FliT minibinder: interface variants

The target is the flagellar protein FliT from Propionivibrio sp., whose relatives act as chaperones in flagellum assembly; the sequence here may be a single domain. Its binding site is almost entirely helical. A greasy strip (W25, L28, V39, L56, L66, L70, I77, L81) runs through it, edged by charged residues such as E23, E32, R35, R73 and K74.

Target sequence: MSGGQLAEIEELTLAMQEAARVEDWDRLAALESRRVALVQAIDPTSLRTPEGQAALARIVENNARLVQRLQDRKNDIGLLLNGLTGHPRRDS

The binder is an 85-residue minibinder with two helices. Helix 1 does most of the contacting, with F21, F24, F25 and F31 against the strip and R17 paired with target E23. Helix 2 adds L58, L61 and D72, among others.

Starting design: EEERRRRRRRIRALRRRMKPFRKFFGRQLEFLYFLPEVVTSGGDDDDDEELEDIKGVLYRLMQELFEMIMEDEEEEEELRRRLRR

Backbone model:
Amino acid sequence: MSGGQLAEIEELTLAMQEAARVEDWDRLAALESRRVALVQAIDPTSLRTPEGQAALARIVENNARLVQRLQDRKNDIGLLLNGLTGHPRRDS
Amino acid sequence: EEERRRRRRRIRALRRRMKPFRKFFGRQLEFLYFLPEVVTSGGDDDDDEELEDIKGVLYRLMQELFEMIMEDEEEEEELRRRLRR
């Protein structure tokens, strides 16, 4: 039971990476909602096992990669906006 | 003139595209906030080095995410000022 919840959270996090890659925001939101529900239901004793700790470490790493990828994408959009709005109009 | 209309449409489209990212980052902050609470709620021993390492990484990620959200708010405010002019 306990190991199954962490495995499902890991699978959801990986699915979120794919949803984020294609910018499927509706799917991303649905996956996140389900992941939050599972996190709130985690049996804390599962985190004291080697399998549980390894799964948690993978979840954290995969989540960090998800956030970083989206941050990079957002920064790219921000650069495009700066190019379109940040050009000075200096009339001589 | 046509070029100016195209540029304005592109600016609007890019601003719309930014909104889901901001929404996601706010939800991520909530997720990372709950996860450390779950990790500590089981009566964990402070001698568990592996779990302490994971908690350390989580707190660092929360701090980095919070800083990113604050920087984004500053950038959005600056963008608004430029668009009003």

Nothing here was measured in a lab: the structures and the binding effects are all computational predictions. Each variant is made from the template, the best design so far, and replaces it only if predicted to bind better.

Variant 1. M18F/F21N is predicted to weaken binding greatly, so the template stays. Both residues sit on helix 1. In the template, M18 touches target K74 and I77, while F21 covers W25, L70, R73, K74 and I77. With both mutations, the model no longer settles on a trustworthy pose. Asparagine is small and polar, probably a poor replacement for an aromatic ring beside W25 and L70.

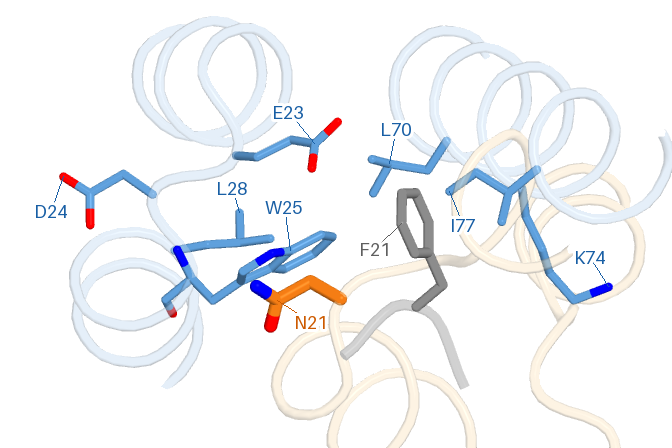
F21N on the earlier design's pose, old side chain gray, new one orange, and target residues E23, D24, W25, L28, L70, K74 and I77 blue. The close-ups each come from a single predicted structure, whose polar contacts are dashed; the discussion ignores those that don't recur across predictions.

Variant 2. Think of F21L/F24R as a large predicted downgrade to binding; the template is kept. F24, one turn of helix 1 beyond F21, sits on target L28, L66 and L70. The binding pose becomes unreliable. Leucine at 21 is still greasy, but arginine at 24 brings a charge to a patch of leucines, which likely suits it badly.

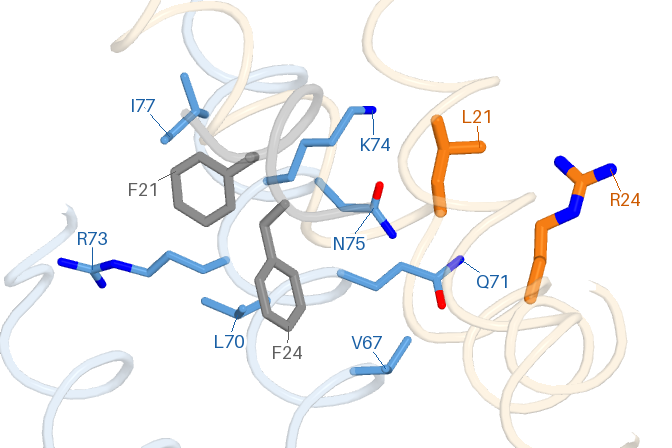
F24R and F21L on the earlier design's pose, with target residues V67, L70, Q71, R73, K74, N75 and I77.

Variant 3. Annotation for R17H/I54V: strongly affinity-reducing, as predicted. The template is unchanged. R17 on helix 1 forms a salt bridge with target E23 and rests on I77, although target R73, of like charge, is close by. H17 only grazes E23 and I77. On helix 2, V54 keeps L56 but loses Q53 and A57, and L79 picks up L81. Histidine is mostly uncharged at neutral pH, so it probably answers E23 less well.

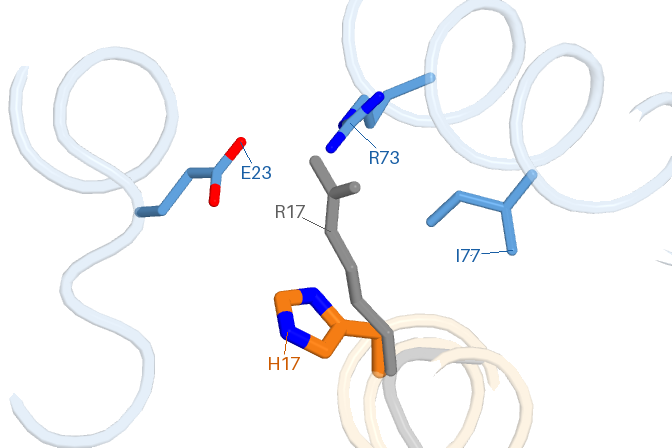
R17H, with target residues E23, R73 and I77.

Variant 4. Q28Y/V38Q is likely a major setback by the model's estimate, and the template carries on. Q28 hydrogen-bonds to target N63 and rests on V67; V38, further along helix 1, touches V39 and I42. After the change, no dependable pose remains. Glutamine at 38 probably trades greasy contact for a polar group that the two aliphatic neighbors cannot satisfy.

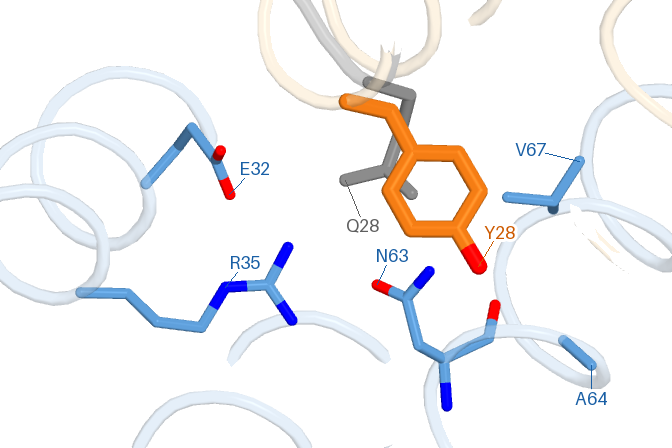
Q28Y on the earlier design's pose, with target residues E32, R35, N63, A64 and V67.

Variant 5. L14R/F25V is predicted to weaken binding, and the template remains. L14 lies against target I77, L80 and L81; R14 keeps I77 and L81 only. F25 touches L70, Q71 and K74, whereas V25 holds nothing steadily. The pose shifts: F24 gains A29, E50 gains L47 and I54 gains V39, but R15 loses L81, M18 loses K74 and F21 loses L70. Valine is probably too small to replace the phenylalanine.

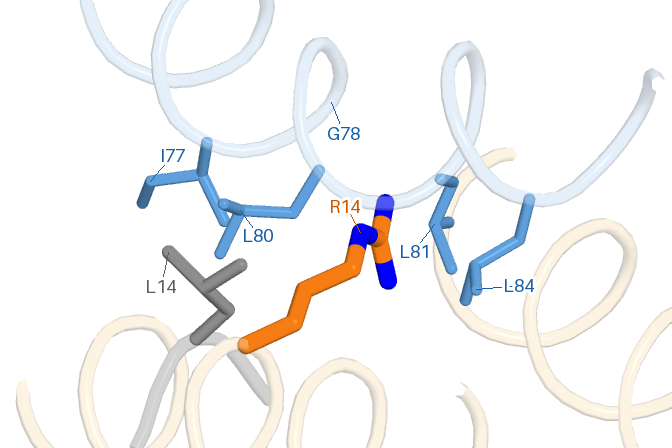
L14R, with target residues I77, G78, L80, L81 and L84.

Variant 6. Think of F25S/I54M as a large predicted downgrade to binding, leaving the template in place. F25 covers target L70, Q71 and K74 from helix 1, and I54 covers Q53, L56 and A57 from helix 2. The model cannot place this variant with any certainty. Serine is small and polar, so it likely gives up the greasy contact with L70.

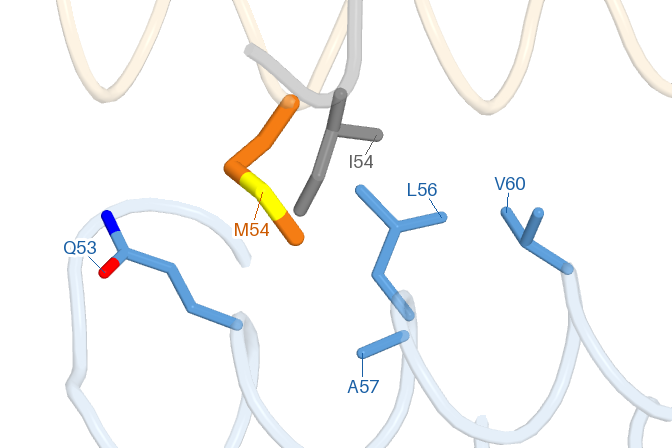
I54M, with target residues Q53, L56, A57 and V60.

Variant 7. Annotation for R10F/F21V: strongly affinity-reducing, by prediction. The template holds. R10, near the start of helix 1, rests on target L84, and F21 spans W25, L70, R73, K74 and I77. The predicted pose can no longer be trusted. Valine is greasy but much smaller than phenylalanine, so it probably covers less of that broad patch.

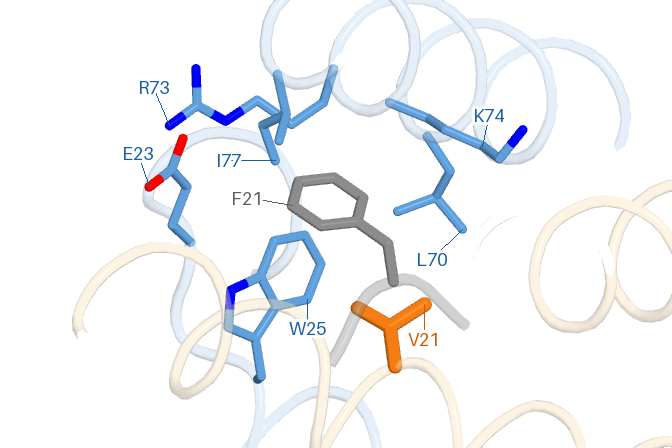
F21V, with target residues E23, W25, L70, R73, K74 and I77.

Variant 8. P20M/F24K is likely a major setback in the computed comparison, so the template does not change. P20 touches target W25, while F24 sits among L28, L66 and L70. Confidence in the pose is lost. Lysine puts a positive charge where the target offers leucines, a likely mismatch.

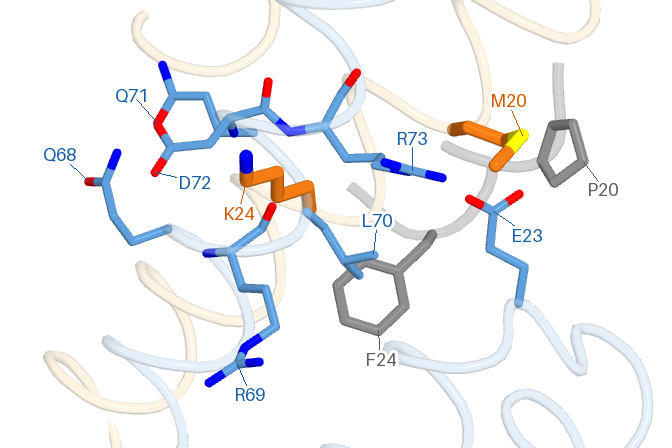
F24K and P20M on the earlier design's pose, with target residues E23, Q68, R69, L70, Q71, D72 and R73.

Variant 9. M18H/L79M is predicted to weaken binding greatly; work continues from the same template. M18 touches target K74 and I77 from helix 1, and L79 touches T85 from the far end of helix 2. The variant gives no reliable pose. Histidine is more polar than methionine and probably a worse partner for I77.

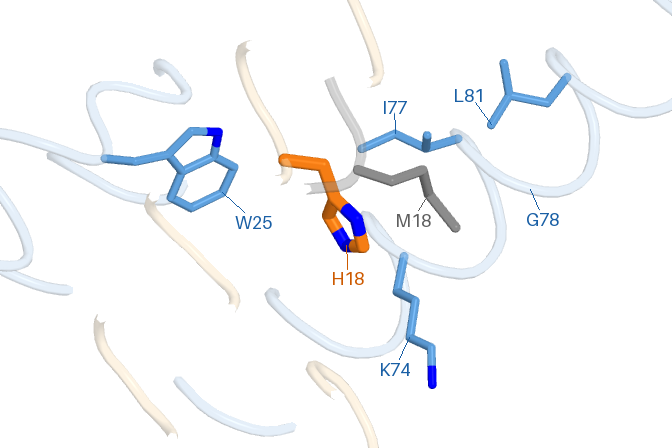
M18H, with target residues W25, K74, I77, G78 and L81.

Variant 10. Think of R17A/F24L as a large predicted downgrade to binding, with the template retained. R17 pairs with target E23 and leans on I77; F24 fills the space by L28, L66 and L70. Here too the pose is left uncertain. Alanine has no charge to offer E23, which likely costs the salt bridge. Leucine at 24 stays greasy but lacks the ring.

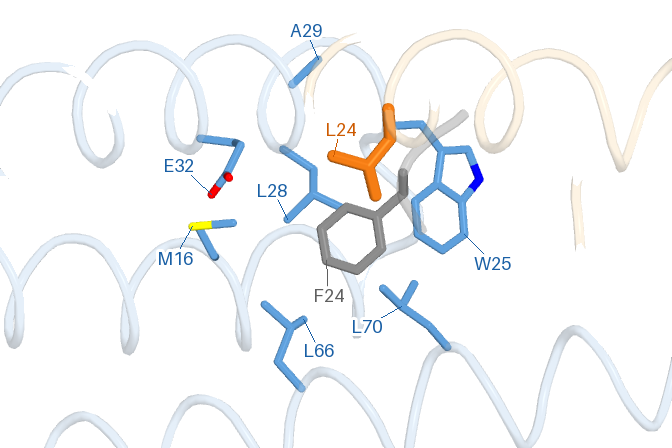
F24L, with target residues M16, W25, L28, A29, E32, L66 and L70.

Variant 11. Annotation for R17Q/F31L: strongly affinity-reducing, again by prediction. The template stands. Beyond R17's pairing with target E23, this variant alters F31, which lies on R35, V39 and N63 from the middle of helix 1. The model finds no pose it can vouch for. Glutamine is polar but uncharged, so it probably cannot replace the salt bridge.

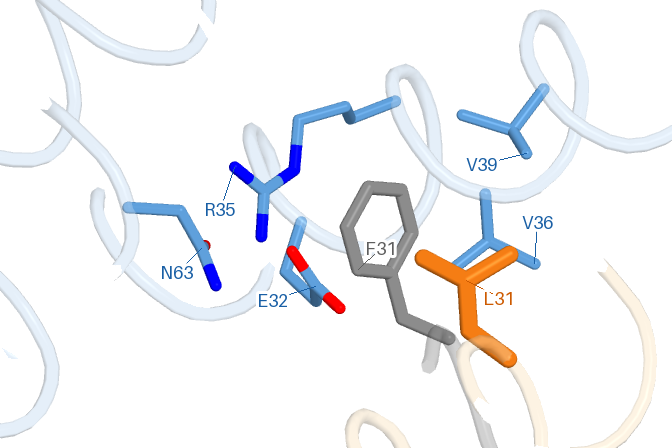
F31L, with target residues E32, R35, V36, V39 and N63.

Variant 12. L14F/D72Q is likely a major setback as modelled, and the template is not replaced. L14 rests on target I77, L80 and L81, and D72 on helix 2 forms a salt bridge with K74. In a different pose, F14 has no lasting contact and Q72 lands on W25, L70 and R73. Glutamine is neutral, so the charge pairing with K74 is gone, a probable part of the loss.

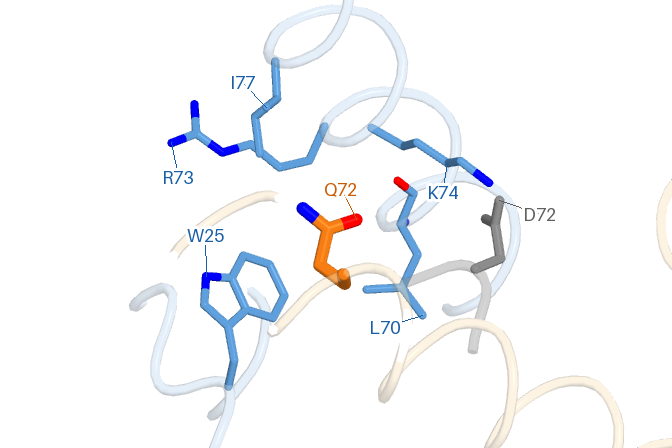
D72Q, with the old binder laid onto the new pose and target residues W25, L70, R73, K74 and I77.

Variant 13. F24Y/L32V is predicted to weaken binding greatly, and the template persists. F24 sits on target L28, L66 and L70, while L32 only brushes N63. The pose is no longer dependable. Tyrosine keeps the ring but adds a polar hydroxyl, which may be unwelcome among the leucines.

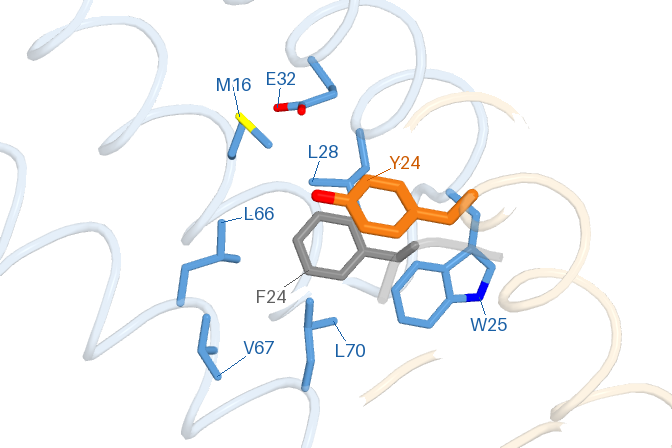
F24Y, with target residues M16, W25, L28, E32, L66, V67 and L70.

Variant 14. Think of F21L/G42A as a predicted upgrade to binding; it becomes the new template. L21 keeps target W25, L70, R73 and K74, giving up only I77. At the end of helix 1, G42 just grazes P44 and R48, whereas A42 rests on P44 and L47 and its backbone hydrogen-bonds to R48. F24 also gains V67, and M68 gains K74. Alanine's methyl group probably supplies greasy contact that glycine cannot.

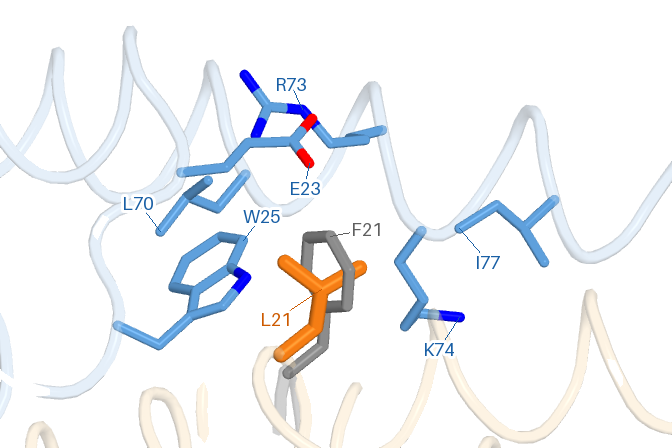
F21L, with target residues E23, W25, L70, R73, K74 and I77.

Variant 15. Annotation for Q28N/G56D: affinity-neutral, by prediction. The template from variant 14 stays. N28 keeps the hydrogen bond to target N63 but loses V67; position 56 on helix 2 has no steady contact before or after. F31 gains V36, while R15 loses L81 and D44 loses its salt bridge with R48. Asparagine carries the same amide as glutamine on a shorter chain, which likely explains what is kept and what is lost.

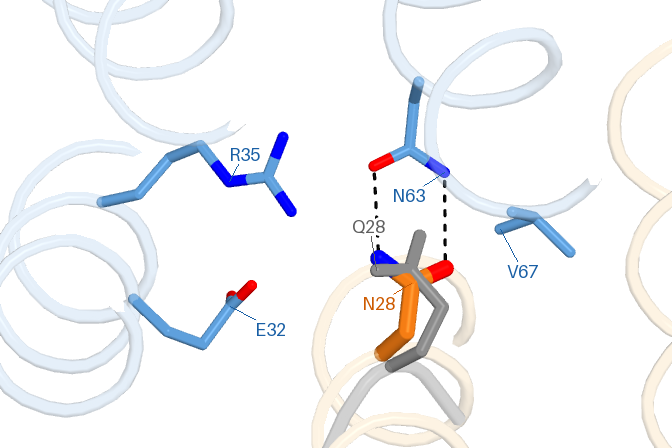
Q28N, with target residues E32, R35, N63 and V67.

Variant 16. D53A/R82L is likely an improvement in predicted binding, and it becomes the template. Both positions are on helix 2. Position 53 has no steady contact either way. R82 hydrogen-bonds to target T85 and rests on H87, while L82 merely grazes T85. Elsewhere, F24 gains E32 and D48 gains a hydrogen bond to Q53, but R15 loses L81 and V38 loses I42. These contacts do not clearly explain the gain.

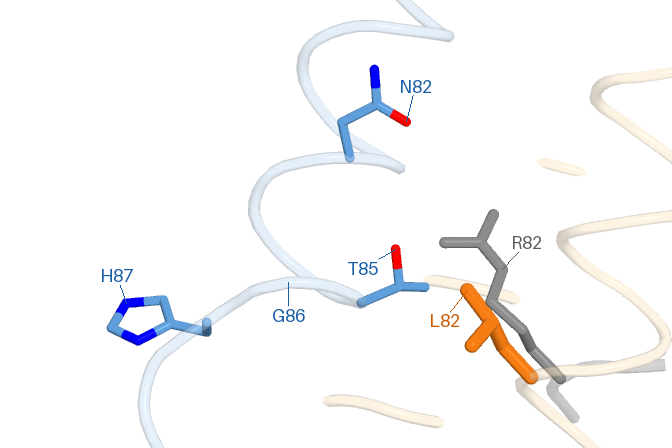
R82L, with target residues N82, T85, G86 and H87.

The best design overall is variant 16, which carries F21L, G42A, D53A and R82L. It is predicted to bind far better than the starting design, with a confidently modelled interface.

Final design: EEERRRRRRRIRALRRRMKPLRKFFGRQLEFLYFLPEVVTSAGDDDDDEELEAIKGVLYRLMQELFEMIMEDEEEEEELRRLLRR

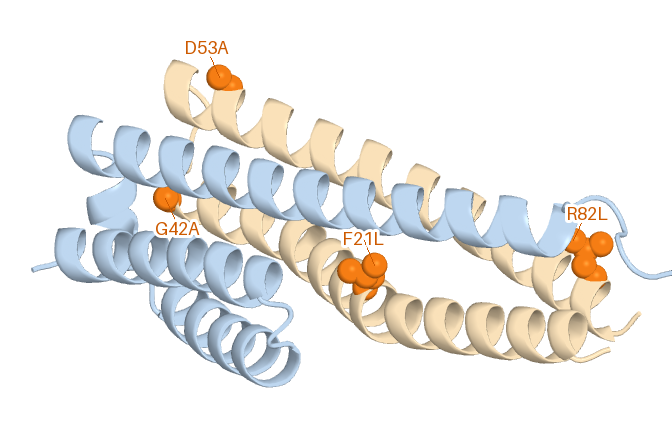
The whole final complex, target pale blue and binder pale orange, with the side chains that differ from the start as orange spheres.

What this target wants from a binder

The predictions favor a greasy face on helix 1. Position 24 looks the strictest: arginine, lysine, leucine and tyrosine all appear in variants that fail badly, so phenylalanine is the safe choice beside L28, L66 and L70. Position 21 is more forgiving. Leucine works there alongside G42A, which suggests that F24R did more of the harm in variant 2, while asparagine and valine appear only in failures. L14, M18, F25 and F31 are also best kept, since no replacement tried at them comes out well.

Charge matters at the edges. An arginine at 17 facing E23 and an aspartate at 72 facing K74 are favored over the uncharged or mostly uncharged residues tried. At 28, an amide that reaches N63 seems to suffice, as either glutamine or asparagine. At 42, alanine looks better than glycine, with contacts to P44, L47 and R48.

The things to avoid are charged or small polar side chains against the leucine-rich strip, and the loss of either salt bridge. Every variant changes two positions at once, so blame and credit for single mutations remain tentative, and the benefit of D53A/R82L has no clear contact behind it.